The target is a bacterial YdhG-like domain-containing protein, possibly one domain of a longer chain, and the binder is a 114-residue nanobody (VHH).

Target sequence: MTGTKTRSPPAAARARAGTTAAREAPKKAARPVTARAGSEDAAVRIDRLIAGLADWRGATLAGIRRVIREVEPGVIEEWKWMGTPVWSHGGMVALANAHKDKVKLTFFHGARLRDPHGLFNAGLGGNRWRAIDFRQGDAVDTQALRALLREAIDYNATHAVPGSRGSRR

Starting nanobody: QVQLQESGGGLVQAGGSLRLSCAASGSIDSLNIMGWYRQAPGKQREFVAISFDETIKYAGSVKGRFTISRDNAKNTVYLQMNSLEPEDTAVYYCNVLDGSVEYWGQGTQVTVSA

Co-folded model of the target and the binder:
Amino acid sequence: MTGTKTRSPPAAARARAGTTAAREAPKKAARPVTARAGSEDAAVRIDRLIAGLADWRGATLAGIRRVIREVEPGVIEEWKWMGTPVWSHGGMVALANAHKDKVKLTFFHGARLRDPHGLFNAGLGGNRWRAIDFRQGDAVDTQALRALLREAIDYNATHAVPGSRGSRR
Amino acid sequence: QVQLQESGGGLVQAGGSLRLSCAASGSIDSLNIMGWYRQAPGKQREFVAISFDETIKYAGSVKGRFTISRDNAKNTVYLQMNSLEPEDTAVYYCNVLDGSVEYWGQGTQVTVSA
């Protein structure tokens, strides 16, 4: 035991330690998936970006963000490059920029999407990206936007790199 | 796929200038993001500059001293670095985002002596 140490105790120690309750390694319990490393910081930065846009662009960006998160609650929010919000699920889905006279939502695989409601109005000269420019007075057509986001997320799901999925194929 | 060829690094005295180049070759779309990052020994890689669409942005520490530019005909991005300081010593990395695929160069060393 030496005795010196354990028996007494707070015996409780023993019972408790046996816990190892440790496994309550707390983590999984409280944190949402979207709060993974980096995404909490990104979410706060996006909150601040939106709050700092004290005009129609802030409301527009907030509405876009809300639709993205509703379509896919597991989306990962990132703060990349120059402080640009990026949304990812199975790869990058979209990014947003608030410019002087527009809010631009850019889809990384936009040229591959059907876009059945014809939302894309920018980036049309490229072969990969497409974008939606929202200007003051434009309504955010949330049903059409949901459909387009679903296409983008499904595209990533069906074009995942083989083997990176492990055994779940 | 896209390959990145960086050049222009080297040793320079404080106050000097260097111009970095990064040529992207392969099947690259005309609409892409090009930028520069750097990593000093023992530090995390940090953003330096980005050029995409209507947007050019700089890290606060280099604003006014560094200029990013592009030659789209050559698929090449440049970083003109003026008024260099010893704190600018780092490996500088070219970064290109084409579609959803991110490419990184091998890095070029910039060393600024006091």

The site spans strands and loops of the target. It includes hydrophobic residues (W81, M82, M92, L95, F108, W129), polar ones (T84, N97, H99, H109), two lysines (K102, K104) and a glycine-rich loop running from G123 to N127 and R128.

All structures and outcomes here reflect how a structure prediction model sees the interface, and none comes from an experiment. Numbering is sequential along each chain and follows no antibody scheme. Every replacement is in the binder, and each variant is compared with the parent sequence, the best design up to that point.

## Variant 1: D98Q and G99M

In CDR3, binder D98 forms a salt bridge with target R128, and G99 makes a backbone hydrogen bond to target W129. What happens when they become glutamine and methionine?

Result: Predicted affinity falls. The pose shifts, Q98 finds no stable contact, and M99 lies against R128 without the bond to W129. Either lost interaction could be responsible.

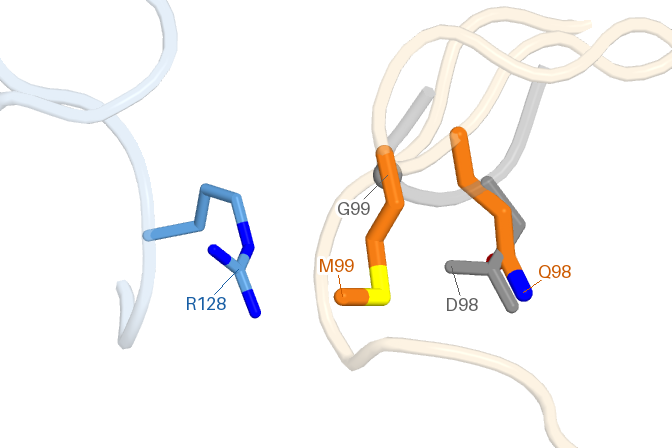
D98Q and G99M near target R128, with old side chains in gray, new ones in orange and target residues in blue. These views use one predicted model apiece and draw its polar contacts as dashes; only those that persist from model to model count as bonds in the text.

## Variant 2: E54A and G99Q

Binder E54, in CDR2, pairs with the charge of target K102, while G99 bonds to the target's W129. How do alanine and glutamine fare in their places?

Result: The variant ranks far worse. The model cannot place it with confidence, so there are no reliable contacts to explain the drop or divide the blame.

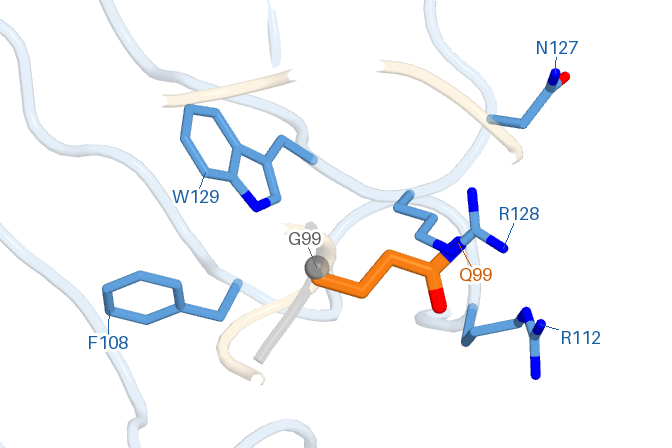
G99Q laid onto the parent's pose, near target F108, R128 and W129.

## Variant 3: D29E and I50L

Binder D29, in CDR1, rests on target G126, N127 and R128 and hydrogen bonds to N127. I50, in CDR2, sits against target W81. What do two conservative replacements do?

Result: This pair scores below the parent. L50 still meets W81. E29 keeps the bond to the N127 backbone and adds a backbone bond and a salt bridge with R128, but loses the bond to the N127 side chain. The longer acid may fit this loop less well, though leucine's different shape could also matter.

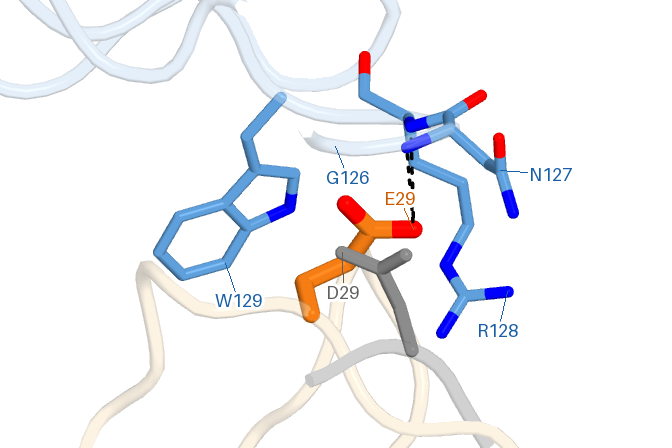
D29E beside target G126, N127, R128 and W129.

## Variant 4: K57F

Binder K57, in CDR2, lies against target M82. How does an aromatic ring compare with lysine?

Result: Predicted affinity drops. F57 covers M82 and G83 in a shifted pose. A likely drawback is that the ring cannot hydrogen bond to the polar groups nearby.

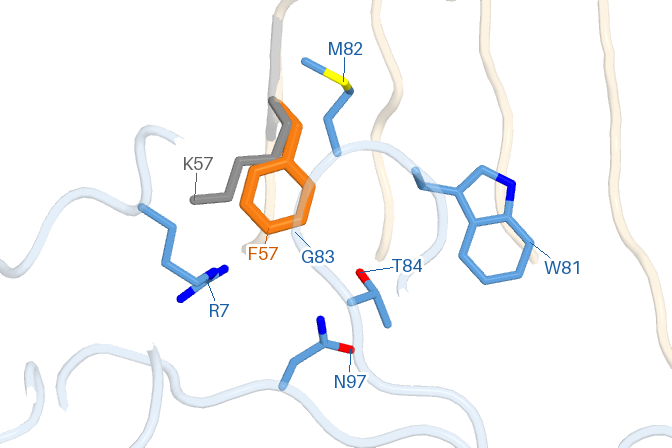
K57F with target W81, M82, G83, T84 and N97.

## Variant 5: F52Y and L97N

Binder F52, in CDR2, contacts target L95 and W129. Binder L97, in CDR3, nestles among target W81, M92, F108 and W129. What follows from making both more polar?

Result: The variant ranks about level with the parent, which is kept. Y52 lies against target W81 and L95 and hydrogen bonds to target T84 and N97, while the binder's new N97 only grazes M92. The tyrosine's bonds might offset the lost packing, or the leucine may matter less than it appears to.

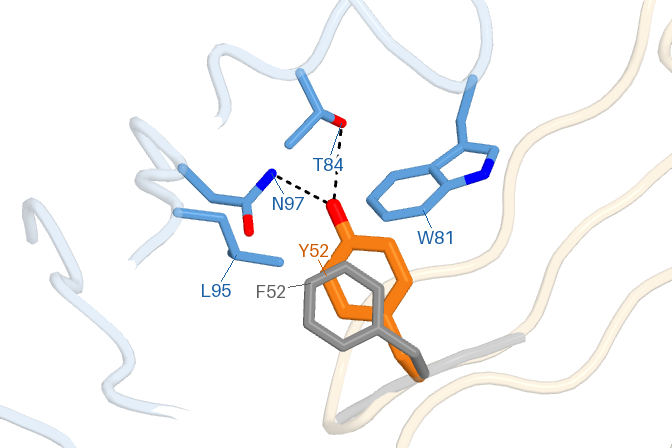
F52Y among target W81, T84, L95 and N97.

## Variant 6: F52Y

What does the tyrosine do alone, replacing the binder phenylalanine that touches target L95 and W129?

Result: Predicted affinity is essentially unchanged, and F52 stays. Y52 trades those hydrophobic contacts for packing and a hydrogen bond with target N97, apparently an even exchange. Since the outcome is similar with or without L97N, that replacement seems to cost little alongside tyrosine.

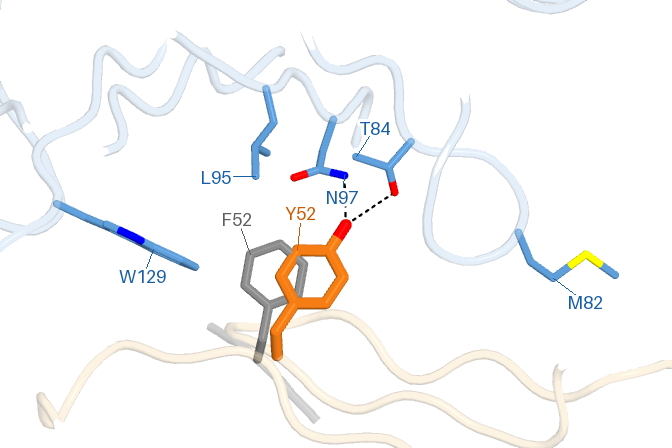
F52Y with target T84, L95, N97 and W129.

## Variant 7: L31I and G99I

Binder L31, in CDR1, leans on target G123 and G126, and G99 makes its backbone bond to target W129. What if both become isoleucine?

Result: The design ranks worse. I31 has no lasting contact, and I99 presses on target H109 and R128 without bonding to W129. A branched side chain at 99 may push the binder out of position, although the two effects are not separated here.

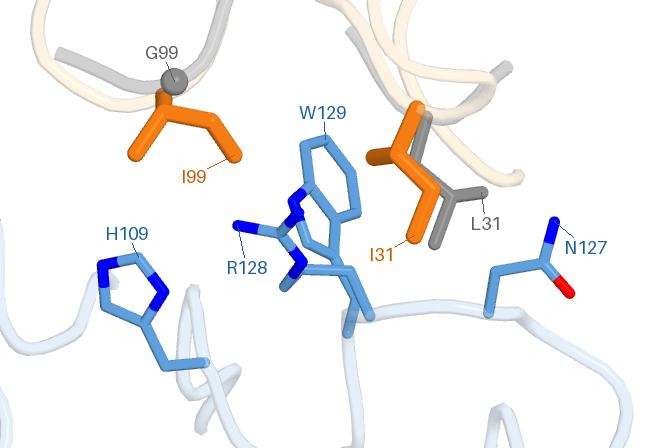
The L31I and G99I variant, with target H109, N127, R128 and W129.

## Variant 8: T55S and G99N

Binder T55, in CDR2, only brushes target H99, whereas binder G99 bonds to target W129. How do small polar residues perform at these positions?

Result: They score below the parent. S55 remains marginal. Binder N99 hydrogen bonds to target R128, but the W129 bond is gone and binder F52 leaves target L95. The new bond probably does not make up for the altered fit.

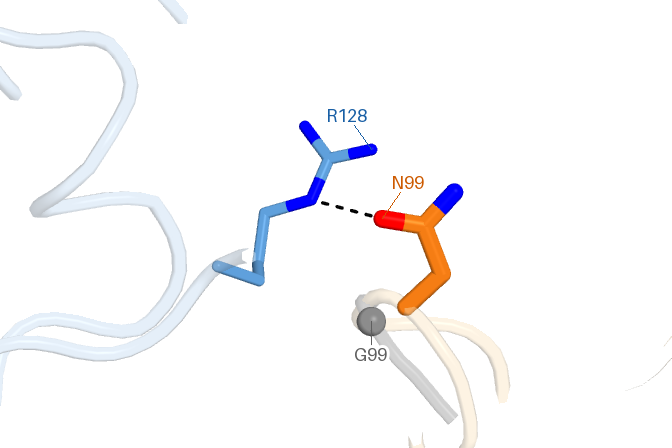
G99N next to target R128.

## Variant 9: S100T

Binder S100, in CDR3, touches and hydrogen bonds to target H109. What difference does one added methyl group make?

Result: Predicted affinity rises, and S100T enters the parent sequence. The hydrogen bond disappears, but T100 fits against target M92 and F108 as well as H109. Covering this largely hydrophobic patch seems to be worth more than the serine's bond.

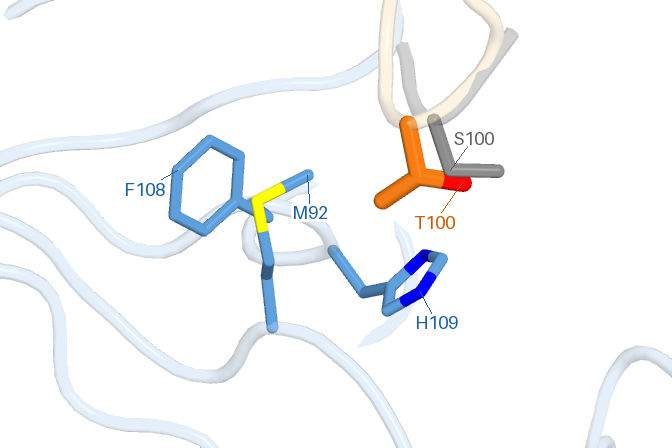
S100T with target M92, F108 and H109.

## Variant 10: L31I

Binder L31 rests on target G123 and G126. How does isoleucine fare alone, in the parent carrying T100?

Result: It scores about the same, so L31 is retained. I31 keeps both glycine contacts and also reaches target W129. This tolerance points to G99I as the likelier problem in variant 7, though the parent differs.

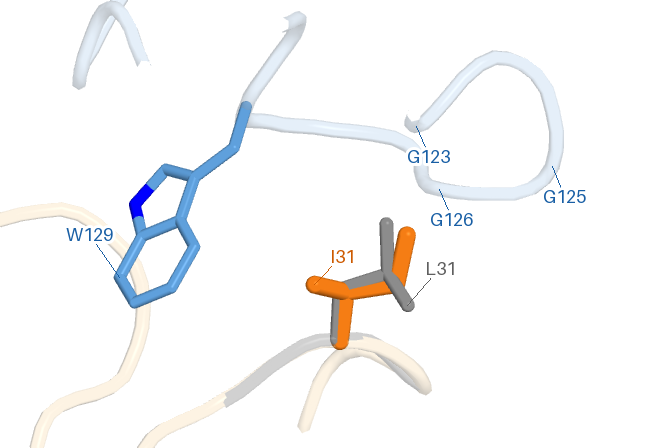
L31I beside target G123, G125, G126 and W129.

## Variant 11: A59R and G99M

Binder A59, in CDR2, makes only slight contact with target M82, and G99 bonds to target W129. What do two long side chains do here?

Result: Predicted affinity falls steeply. R59 finds no steady partner, and M99 again lies on target R128 without the W129 bond. Binder D29 also loses its hydrogen bonds to target N127. The disturbance thus reaches CDR1, though it cannot be assigned to one replacement.

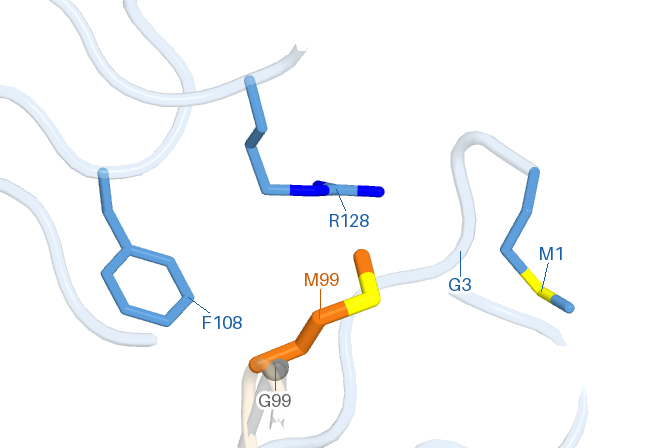
G99M with target F108 and R128.

## Variant 12: G99Y

Binder G99 meets target W129 through its backbone. What happens when tyrosine is introduced here and nothing else changes?

Result: The variant scores far below the parent. Y99 lies against target H109, the W129 bond is lost, and CDR1 gives up contacts with target G123, G126 and N127. Binder E54 also approaches the like charge of target D133. Glycine probably permits a close approach that a bulky ring prevents.

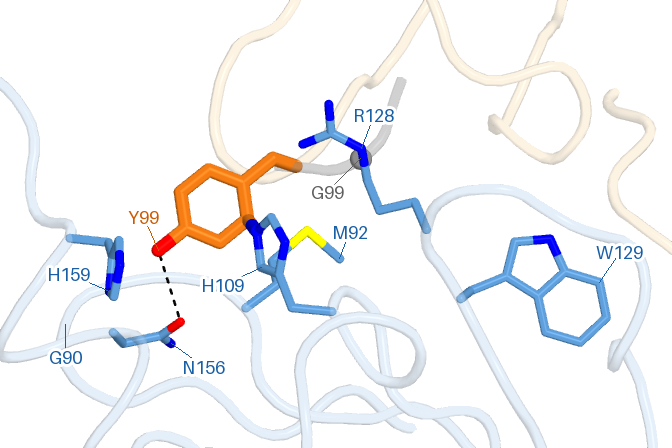
G99Y among target M92, H109, R128 and W129.

## Variant 13: K57R and G99S

In the current parent, binder K57 only skims target W81 through T84, while G99 bonds to target W129. How do arginine and serine compare?

Result: Together they rank worse. R57 lies on target M82 and G83 and hydrogen bonds to the W81 and G83 backbones and to T84 and N97. S99 bonds to target H109 and the F108 backbone but not to W129, and binder D29 loses a bond to target N127. Even a small side chain at 99 may unsettle the fit.

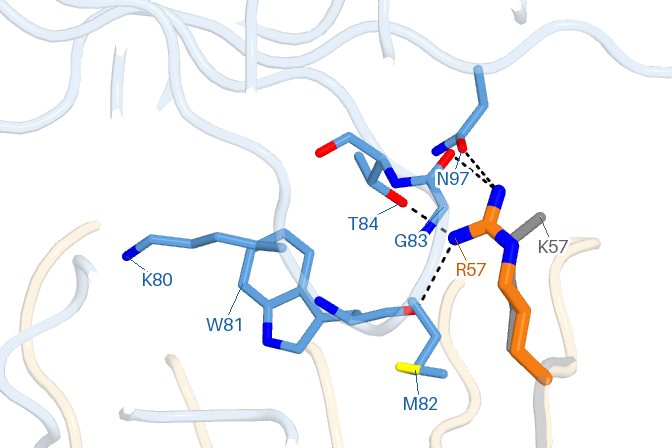
K57R with target W81, M82, G83, T84 and N97.

## Variant 14: S30V and K57R

Binder S30, in CDR1, lightly touches target G125 and G126, and K57 has only glancing contact with target W81 through T84. What comes of valine and arginine together?

Result: The pair scores above the parent, and both replacements are carried forward. V30 stays peripheral, R57 makes the same contacts as in variant 13, and binder D29 gains a bond to the target R128 backbone. Arginine, able to donate several hydrogen bonds at once, is the likelier contributor, but it is not tested alone. The comparison also casts suspicion on G99S in variant 13.

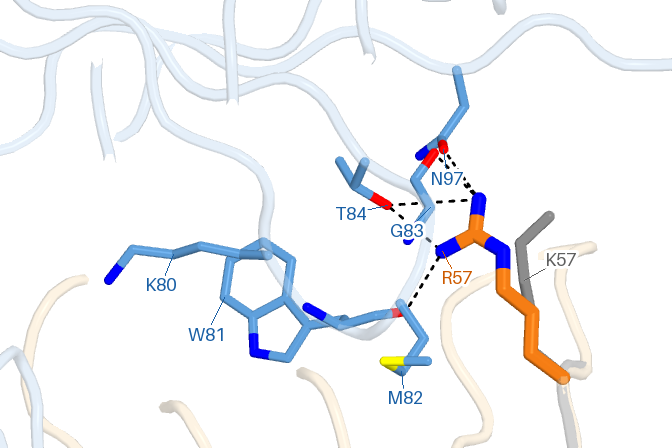
K57R alongside target K80, W81, M82, G83, T84 and N97.

## Variant 15: N95Y

Binder N95, in CDR3, has no stable contact with the target. What does a tyrosine do in its place?

Result: The variant ranks better, and N95Y joins the parent sequence. Y95 both packs against target W81 and hydrogen bonds to it, while binder L97 loses contact with target W129. Tyrosine probably spans a gap that asparagine leaves open.

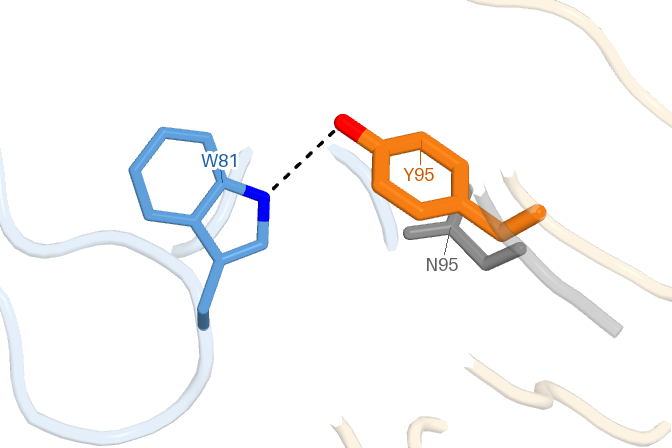
N95Y next to target W81.

## The resulting design

The best design carries S30V, K57R, N95Y and S100T. It ranks far better than the starting nanobody, and its interface is predicted with confidence.

Final sequence: QVQLQESGGGLVQAGGSLRLSCAASGSIDVLNIMGWYRQAPGKQREFVAISFDETIRYAGSVKGRFTISRDNAKNTVYLQMNSLEPEDTAVYYCYVLDGTVEYWGQGTQVTVSA

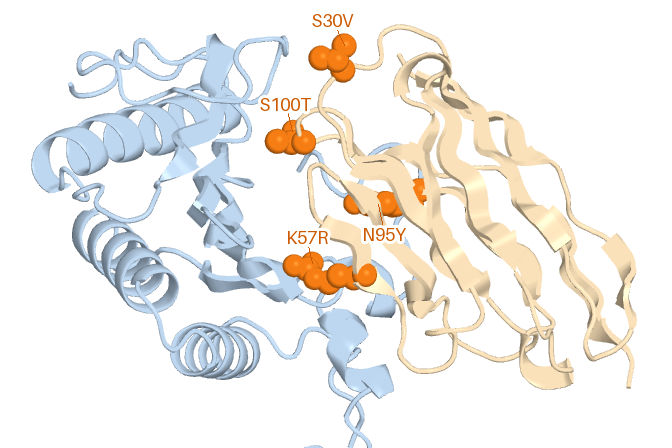
The whole final complex, with the target in pale blue, the binder in pale orange and the changed side chains as orange spheres.

## What this target wants

The predictions favor a hydrophobic surround for target W81, supplied by binder I33, F47, I50, F52 and L97 and reinforced by tyrosine at 95. They prefer threonine to serine at binder 100, against target M92, F108 and H109. At binder 57, arginine appears to suit the polar groups from target W81 to T84 and at N97, whereas phenylalanine ranks below lysine.

Acidic binder residues meet the target's positive charges: D53 with K104, E54 with K102 and D98 with R128. Binder D29 holds the target loop at N127. None of these is replaced alone, so their individual worth is uncertain, and E54 also sits near the like charge of target D101. Binder position 31 accepts leucine or isoleucine, and 52 accepts phenylalanine or tyrosine.

Above all, the predictions favor keeping glycine at binder 99, with its backbone bond to target W129. Every variant that puts a side chain there ranks worse, although only tyrosine is tested alone. Avoid giving up that close backbone fit for extra contacts nearby.